The target is GldH, a gliding motility lipoprotein from a Bacteroidales bacterium. Its modelled binding site spans several strands, the loops beside them and a hydrophobic helix near the N-terminus. The binder is a 67-residue minibinder with three helices.

Target sequence: MRRPLYASILLLALSSCSSDERVAFSEFRDMGSQGWPRMAALDFTLPPDSVNDGSPKALMLSIRHTEATDCDTLWVAVERSAAGSPLSVDTIPVALADHRGAWLGKGVRGLYEVTCTIDTLTSYPEDYSVTLTHAMTGETIPGIINVGLILSRQ

Starting binder sequence: MRRRREPGEELTEEDYEYFDFLERFFSSPSSNPMESFLRFLEEVEDEEEREELLWLLRRYLERKRRQ

Here is the predicted structure of the unmutated complex.
Amino acid sequence: MRRPLYASILLLALSSCSSDERVAFSEFRDMGSQGWPRMAALDFTLPPDSVNDGSPKALMLSIRHTEATDCDTLWVAVERSAAGSPLSVDTIPVALADHRGAWLGKGVRGLYEVTCTIDTLTSYPEDYSVTLTHAMTGETIPGIINVGLILSRQ
Amino acid sequence: MRRRREPGEELTEEDYEYFDFLERFFSSPSSNPMESFLRFLEEVEDEEEREELLWLLRRYLERKRRQ
């Protein structure tokens, strides 16, 4: 009698755990089956900067997507704020494919990850938050599985 | 990766690239990363490809348990 394949995978997943010690913050927001809608603002609050030794930390954006994504470049609006007060808004290009349509991300077949550094921080204020929204003309960007913000020590 | 793999089969460079992705995907906190990954797998129409991806996922998880 064969066990269900997903049940075996689920049991193995429950017993797995690992982390990168240089990563000070990593959070991902999962999308629904239709992708990333325009109205989905992804909010991230960085942990307190308790070790303010002036060392540089990379703030990185991660996009995980499938072949269903229909754009070569995903424009992302990055809003920074502290204690609820806006500090800046920048719109950045995230290249998902080259000019020939070949996916640039790394990953498994049909599931790709693009990571790019959007800032280098030596320090940041208390209650520092980043809000991500897509800045494309379409309503919903298909194939986006999840979107992450990562802070990593260099 | 066109065939069902033997449990003791040597891992390729491509397999290690897959493991690197899985490590990033599952070590990144989100509400339910396994459900998100399995939803992706359900979209893979080629049954042989889906079985290969599942085999690789299982191998990855087994290796992580031993570390």

Nothing here is measured in a lab: the structures are predicted, and each effect is judged by how a model rates the predicted interface.

At the start, binder helix 1 lies against target Val108, Leu111 and Arg64, and the following loop runs along target Phe28 and Asp30. Helix 2 covers target Thr66 and Leu111, while helices 1 and 3 form salt bridges with target Arg109. Each step makes one change to the running best, initially this starting design.

## Step 1: Arg65Leu

With Arg65Leu, near the end of binder helix 3, the design ranks better. The arginine only grazes target Leu12, whereas the leucine packs against it, probably a better match for this hydrophobic helix. Elsewhere, binder Phe21 gains contact with target Tyr112, and binder Arg5 comes near the like charge of target Arg109. Leu65 is carried forward.

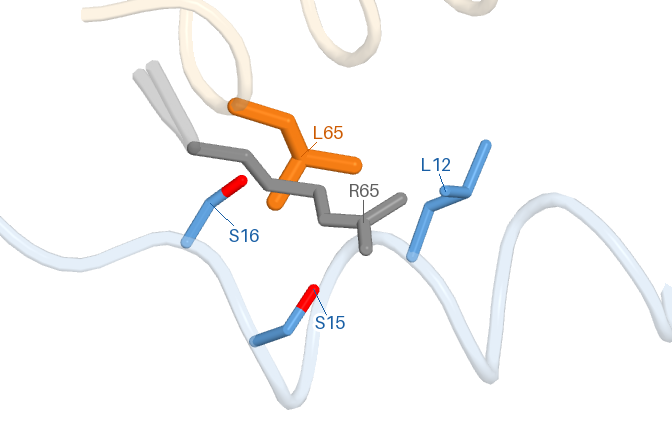
Arg65Leu, with the old side chain in gray, the new one in orange, and target Leu12, Ser15 and Ser16 in blue. In every panel, a dashed line is a polar contact in that particular model; the text follows the consensus of the predictions, so the two can differ.

## Step 2: Ser28Gly

Ser28Gly, in the loop after binder helix 1, sends computed binding sharply down. The serine rests on target Phe28 and hydrogen bonds to target Arg64, while the glycine variant cannot be placed reliably. Removing the side chain may both cost contacts and loosen the loop, so Ser28 stays.

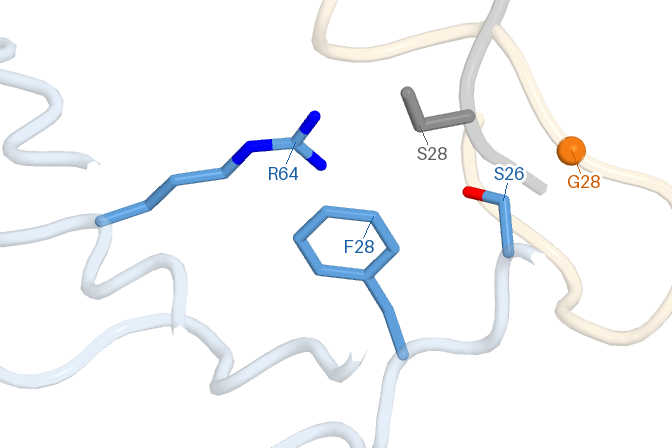
Ser28Gly beside target Ser26, Phe28 and Arg64.

## Step 3: Ser28Trp

Ser28Trp, at the same loop position, ranks far worse than the running best, and its pose is also uncertain. A bulky indole probably cannot fit where serine meets target Phe28 and Arg64. Together with the glycine result, this suggests a need for a small polar side chain.

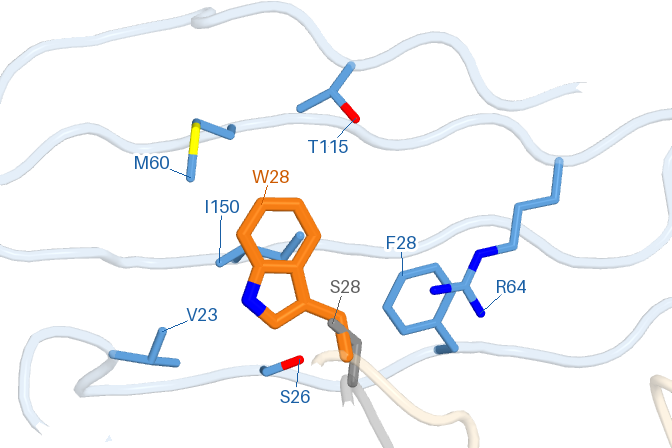
Ser28Trp among target residues including Ser26, Phe28, Met60 and Arg64.

## Step 4: Phe21Glu

The modelled interaction gets weaker with Phe21Glu in binder helix 1. The phenylalanine lies against target Leu111 and Tyr112, and no dependable pose emerges without it. Glutamate would put a charge on that largely nonpolar patch, near target Glu113, which may explain the loss.

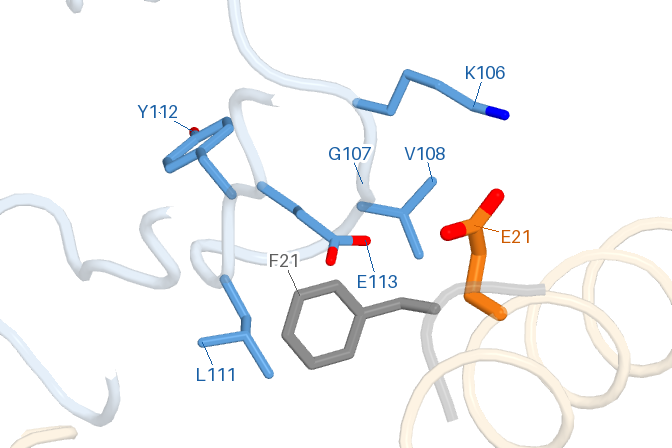
Phe21Glu with target Lys106, Val108, Leu111, Tyr112 and Glu113.

## Step 5: Leu53Arg

Leu53Arg, in binder helix 3, ranks worse. The leucine packs against target Arg109, whose side chain offers a hydrocarbon stretch as well as a charge. The variant's contacts are uncertain, but repulsion between the two arginines is a plausible cause.

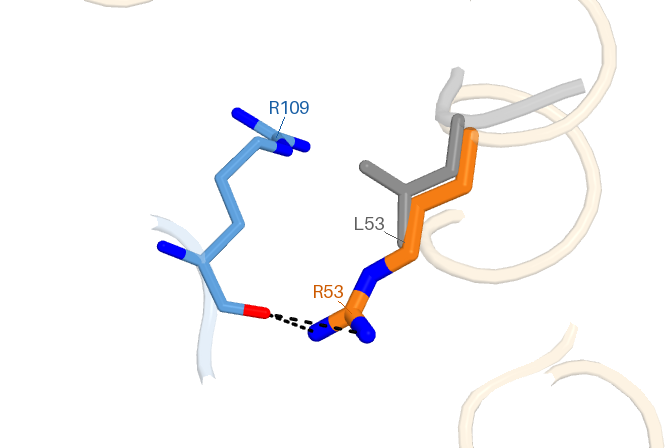
Leu53Arg next to target Arg109.

## Step 6: Glu23Lys

When Glu23Lys reverses a charge in binder helix 1, the modelled interface deteriorates greatly. The glutamate hydrogen bonds to target Ser18, and the lysine variant has no trustworthy placement. Lysine cannot take over as a hydrogen bond acceptor, although that alone may not explain so large a drop.

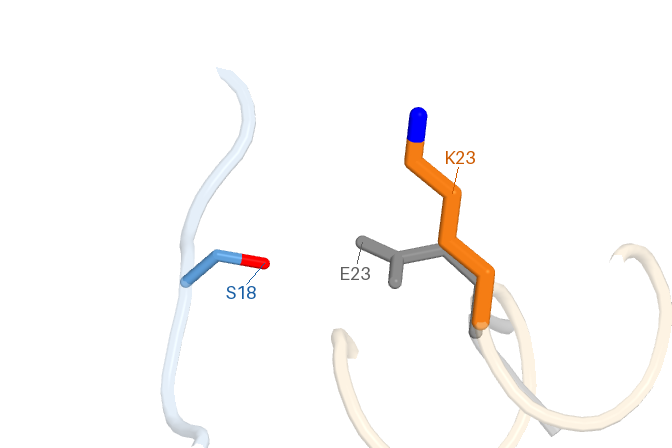
Glu23Lys next to target Ser18.

## Step 7: Leu61Glu

Leu61Glu, in binder helix 3, leaves computed binding about the same. The glutamate keeps leucine's packing against target Ile9 and Leu12, and also touches target Ala13 and hydrogen bonds to its backbone. Other contacts shift: binder Ser36 gains a hydrogen bond to target Asn146, for example, while binder Phe25 leaves target Ile145. Gains and losses may cancel, and the running best keeps Leu61.

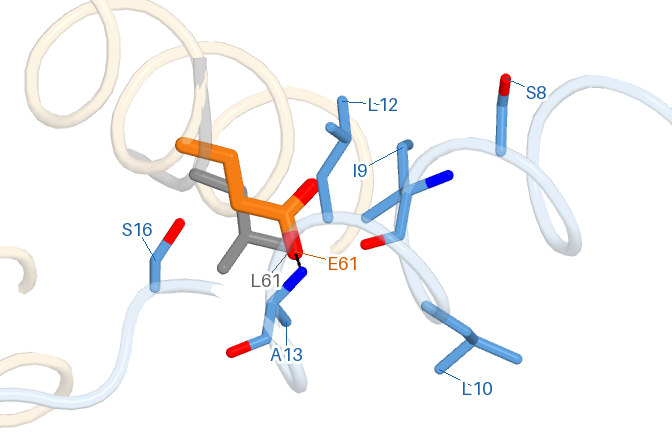
Leu61Glu along the target helix bearing Ile9, Leu12 and Ala13.

## Step 8: Glu17Tyr

The design ranks far worse with Glu17Tyr in binder helix 1. The glutamate leans on target Val108, but the model cannot settle on a pose for the variant. The rigid ring may be too bulky here, even with a hydrophobic neighbor.

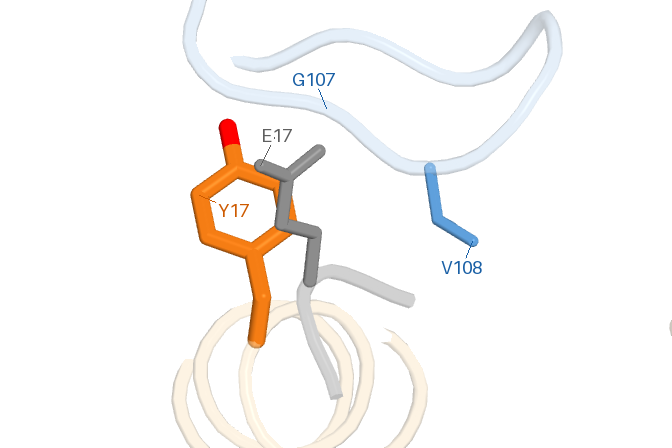
Glu17Tyr beside target Gly107 and Val108.

## Step 9: Ser30Thr

Ser30Thr, in the loop between binder helices 1 and 2, makes the modelled interaction much weaker. The serine sits against target Phe28 and hydrogen bonds to target Asp30. Threonine keeps the hydroxyl, so its extra methyl group may crowd the site or alter the loop's shape, though there is no reliable pose to confirm this.

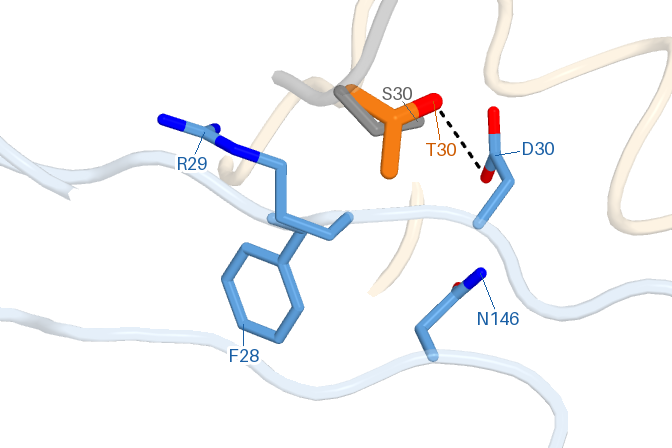
Ser30Thr with target Phe28, Arg29, Asp30 and Asn146.

## Step 10: Ser27Leu

Computed binding goes down with Ser27Leu, at the end of binder helix 1. The serine hardly reaches target Ser18, whereas the leucine packs against target Cys17, and binder Tyr18 gains contact with target Val108. These added contacts do not explain the decline, and Ser27 stays.

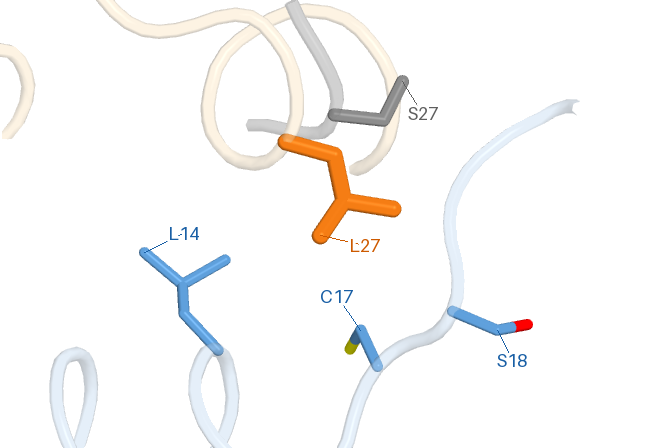
Ser27Leu near target Leu14, Cys17 and Ser18.

## Step 11: Leu65Trp

Leu65Trp, back at the end of binder helix 3, ranks worse. Leucine's packing against target Leu12 dwindles to a glancing touch, and binder Ser28 loses its hydrogen bond to target Arg64. Since neither arginine nor tryptophan packs well here, fit seems to matter more than size.

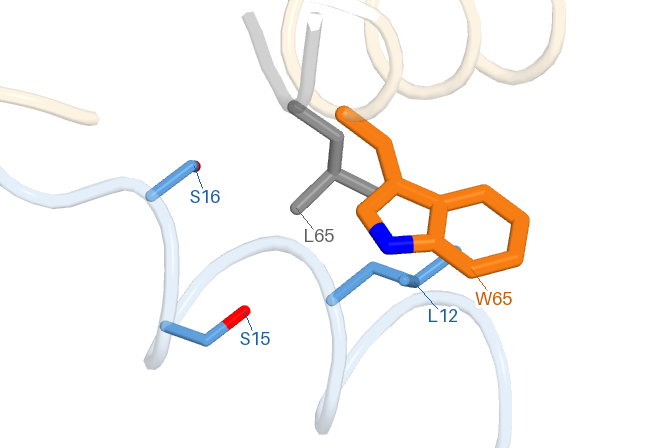
Leu65Trp with target Leu12, Ser15 and Ser16.

## Step 12: Ser31Glu

With Ser31Glu, in the loop before binder helix 2, the modelled interface improves greatly. The serine brushes target Asp30, and the glutamate only skims target Phe28 and Asp30. Nearby, binder Ser28 now bonds to target Arg64 through its backbone, and binder Pro29 loses its backbone hydrogen bond with target Phe28.

The contacts do not explain the gain, especially as the same loop shifts appear in step 7 without benefit. The running best becomes Ser31Glu/Arg65Leu.

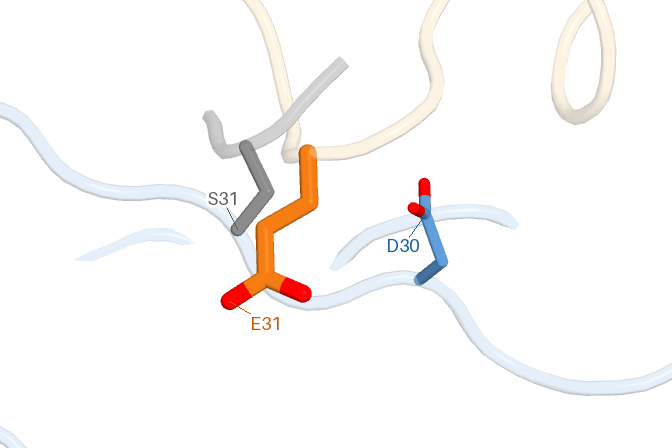
Ser31Glu next to target Asp30.

## Step 13: Phe40Tyr

Phe40Tyr, in binder helix 2, ranks worse than the new running best. Both rings pack against target Thr66 and Leu111. The tyrosine adds a hydrogen bond to the backbone of target Arg109, and binder Glu14 gains a salt bridge to that residue. Taking the hydroxyl out of water may cost more than these bonds repay, so Phe40 stays.

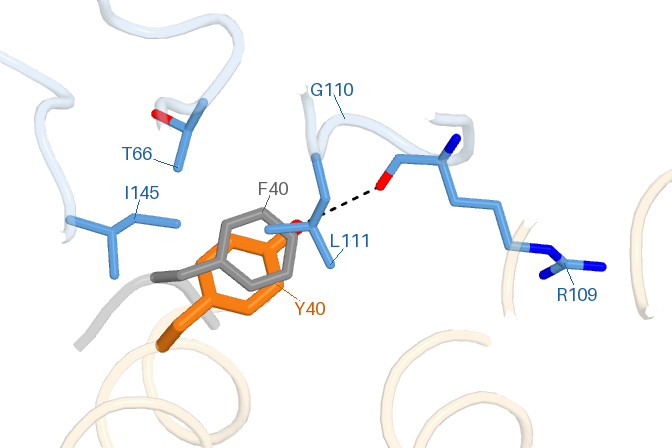
Phe40Tyr among target Thr66, Arg109, Gly110, Leu111 and Ile145.

## Step 14: Leu56Lys

Computed binding falls steeply with Leu56Lys in binder helix 3. The leucine makes only marginal contact with target Arg109, and the variant's placement is uncertain. As in step 5, a positive charge near that arginine is a likely cause.

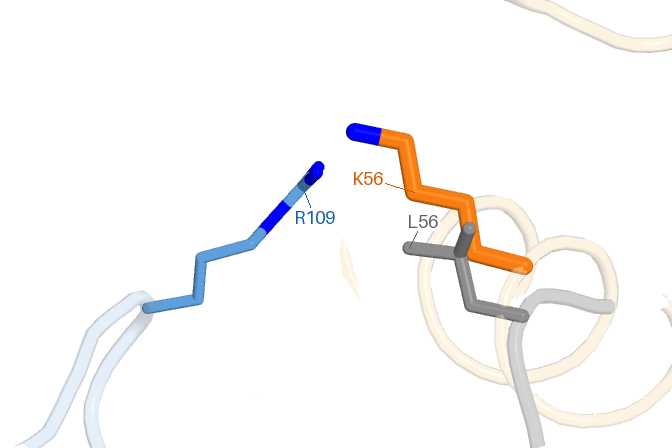
Leu56Lys near target Arg109, with the variant laid onto the earlier design's pose.

## Step 15: Glu52Asp

The modelled interaction gets stronger with Glu52Asp in binder helix 3. The glutamate scarcely meets target Arg109, whereas the aspartate forms a salt bridge with it. The charge is unchanged, so the shorter side chain probably positions its carboxylate better. Asp52 joins the running best.

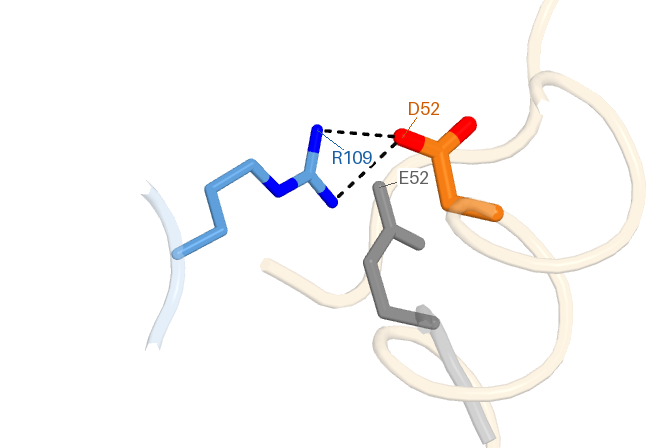
Glu52Asp next to target Arg109.

## Step 16: Ser28Gly

Ser28Gly, now made in a binder carrying Glu31 and Asp52, ranks far worse. The serine packs against target Phe28 and bonds through its backbone to target Arg64, while glycine only grazes target Ser26 and Phe28. Binder Phe25 and Pro29 gain backbone hydrogen bonds, but binder Arg24 approaches the like charge of target Lys106. As in step 2, serine appears to hold the loop in place, and it is retained.

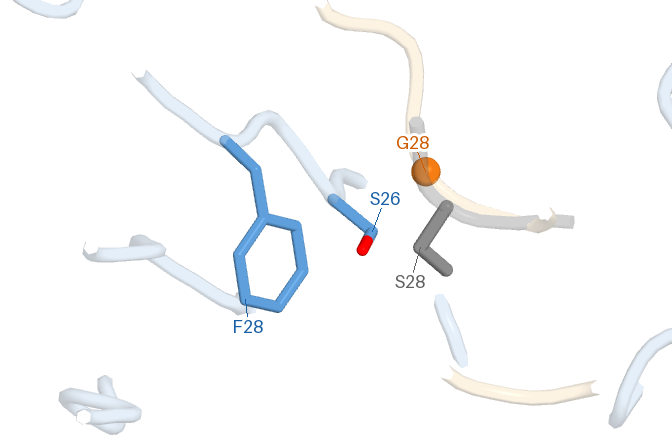
Ser28Gly beside target Ser26 and Phe28, with the old binder laid onto the new pose.

## The resulting design

The overall best is Ser31Glu/Glu52Asp/Arg65Leu. It ranks far better than the start, and its interface is predicted with confidence.

Final binder sequence: MRRRREPGEELTEEDYEYFDFLERFFSSPSENPMESFLRFLEEVEDEEEREDLLWLLRRYLERKLRQ

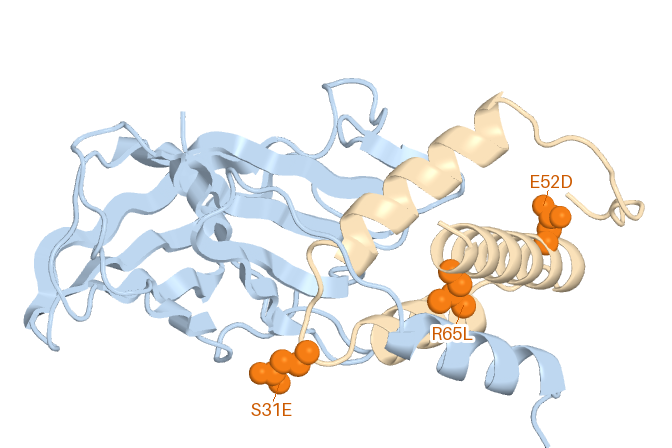
The whole final complex, with the target in pale blue, the binder in pale orange and side chains that differ from the start as orange spheres.

## What this target wants

The predictions favor an aromatic center, with binder Phe21 and Phe40, alongside Tyr18 and Phe37, gathered around target Leu111. In the binder loop they favor small serines at 28 and 30 against target Phe28, plus glutamate at 31 for reasons that remain unclear. Binder Glu17 and Glu23 are also worth keeping.

Around target Arg109, the preferred design offers acids (binder Asp15, Glu49 and Asp52) and nonpolar packing from binder Leu53. Against target Leu12, leucine is the best residue tried at binder position 65, while position 61 tolerates glutamate.

The predictions disfavor positive charge at binder positions 23, 53 and 56, an acid at 21, an added hydroxyl at 40, glycine at 28, and the bulkier replacements tried at 17, 27, 28, 30 and 65. An extra modelled contact is not enough reason to keep a change, as steps 7, 10 and 13 show.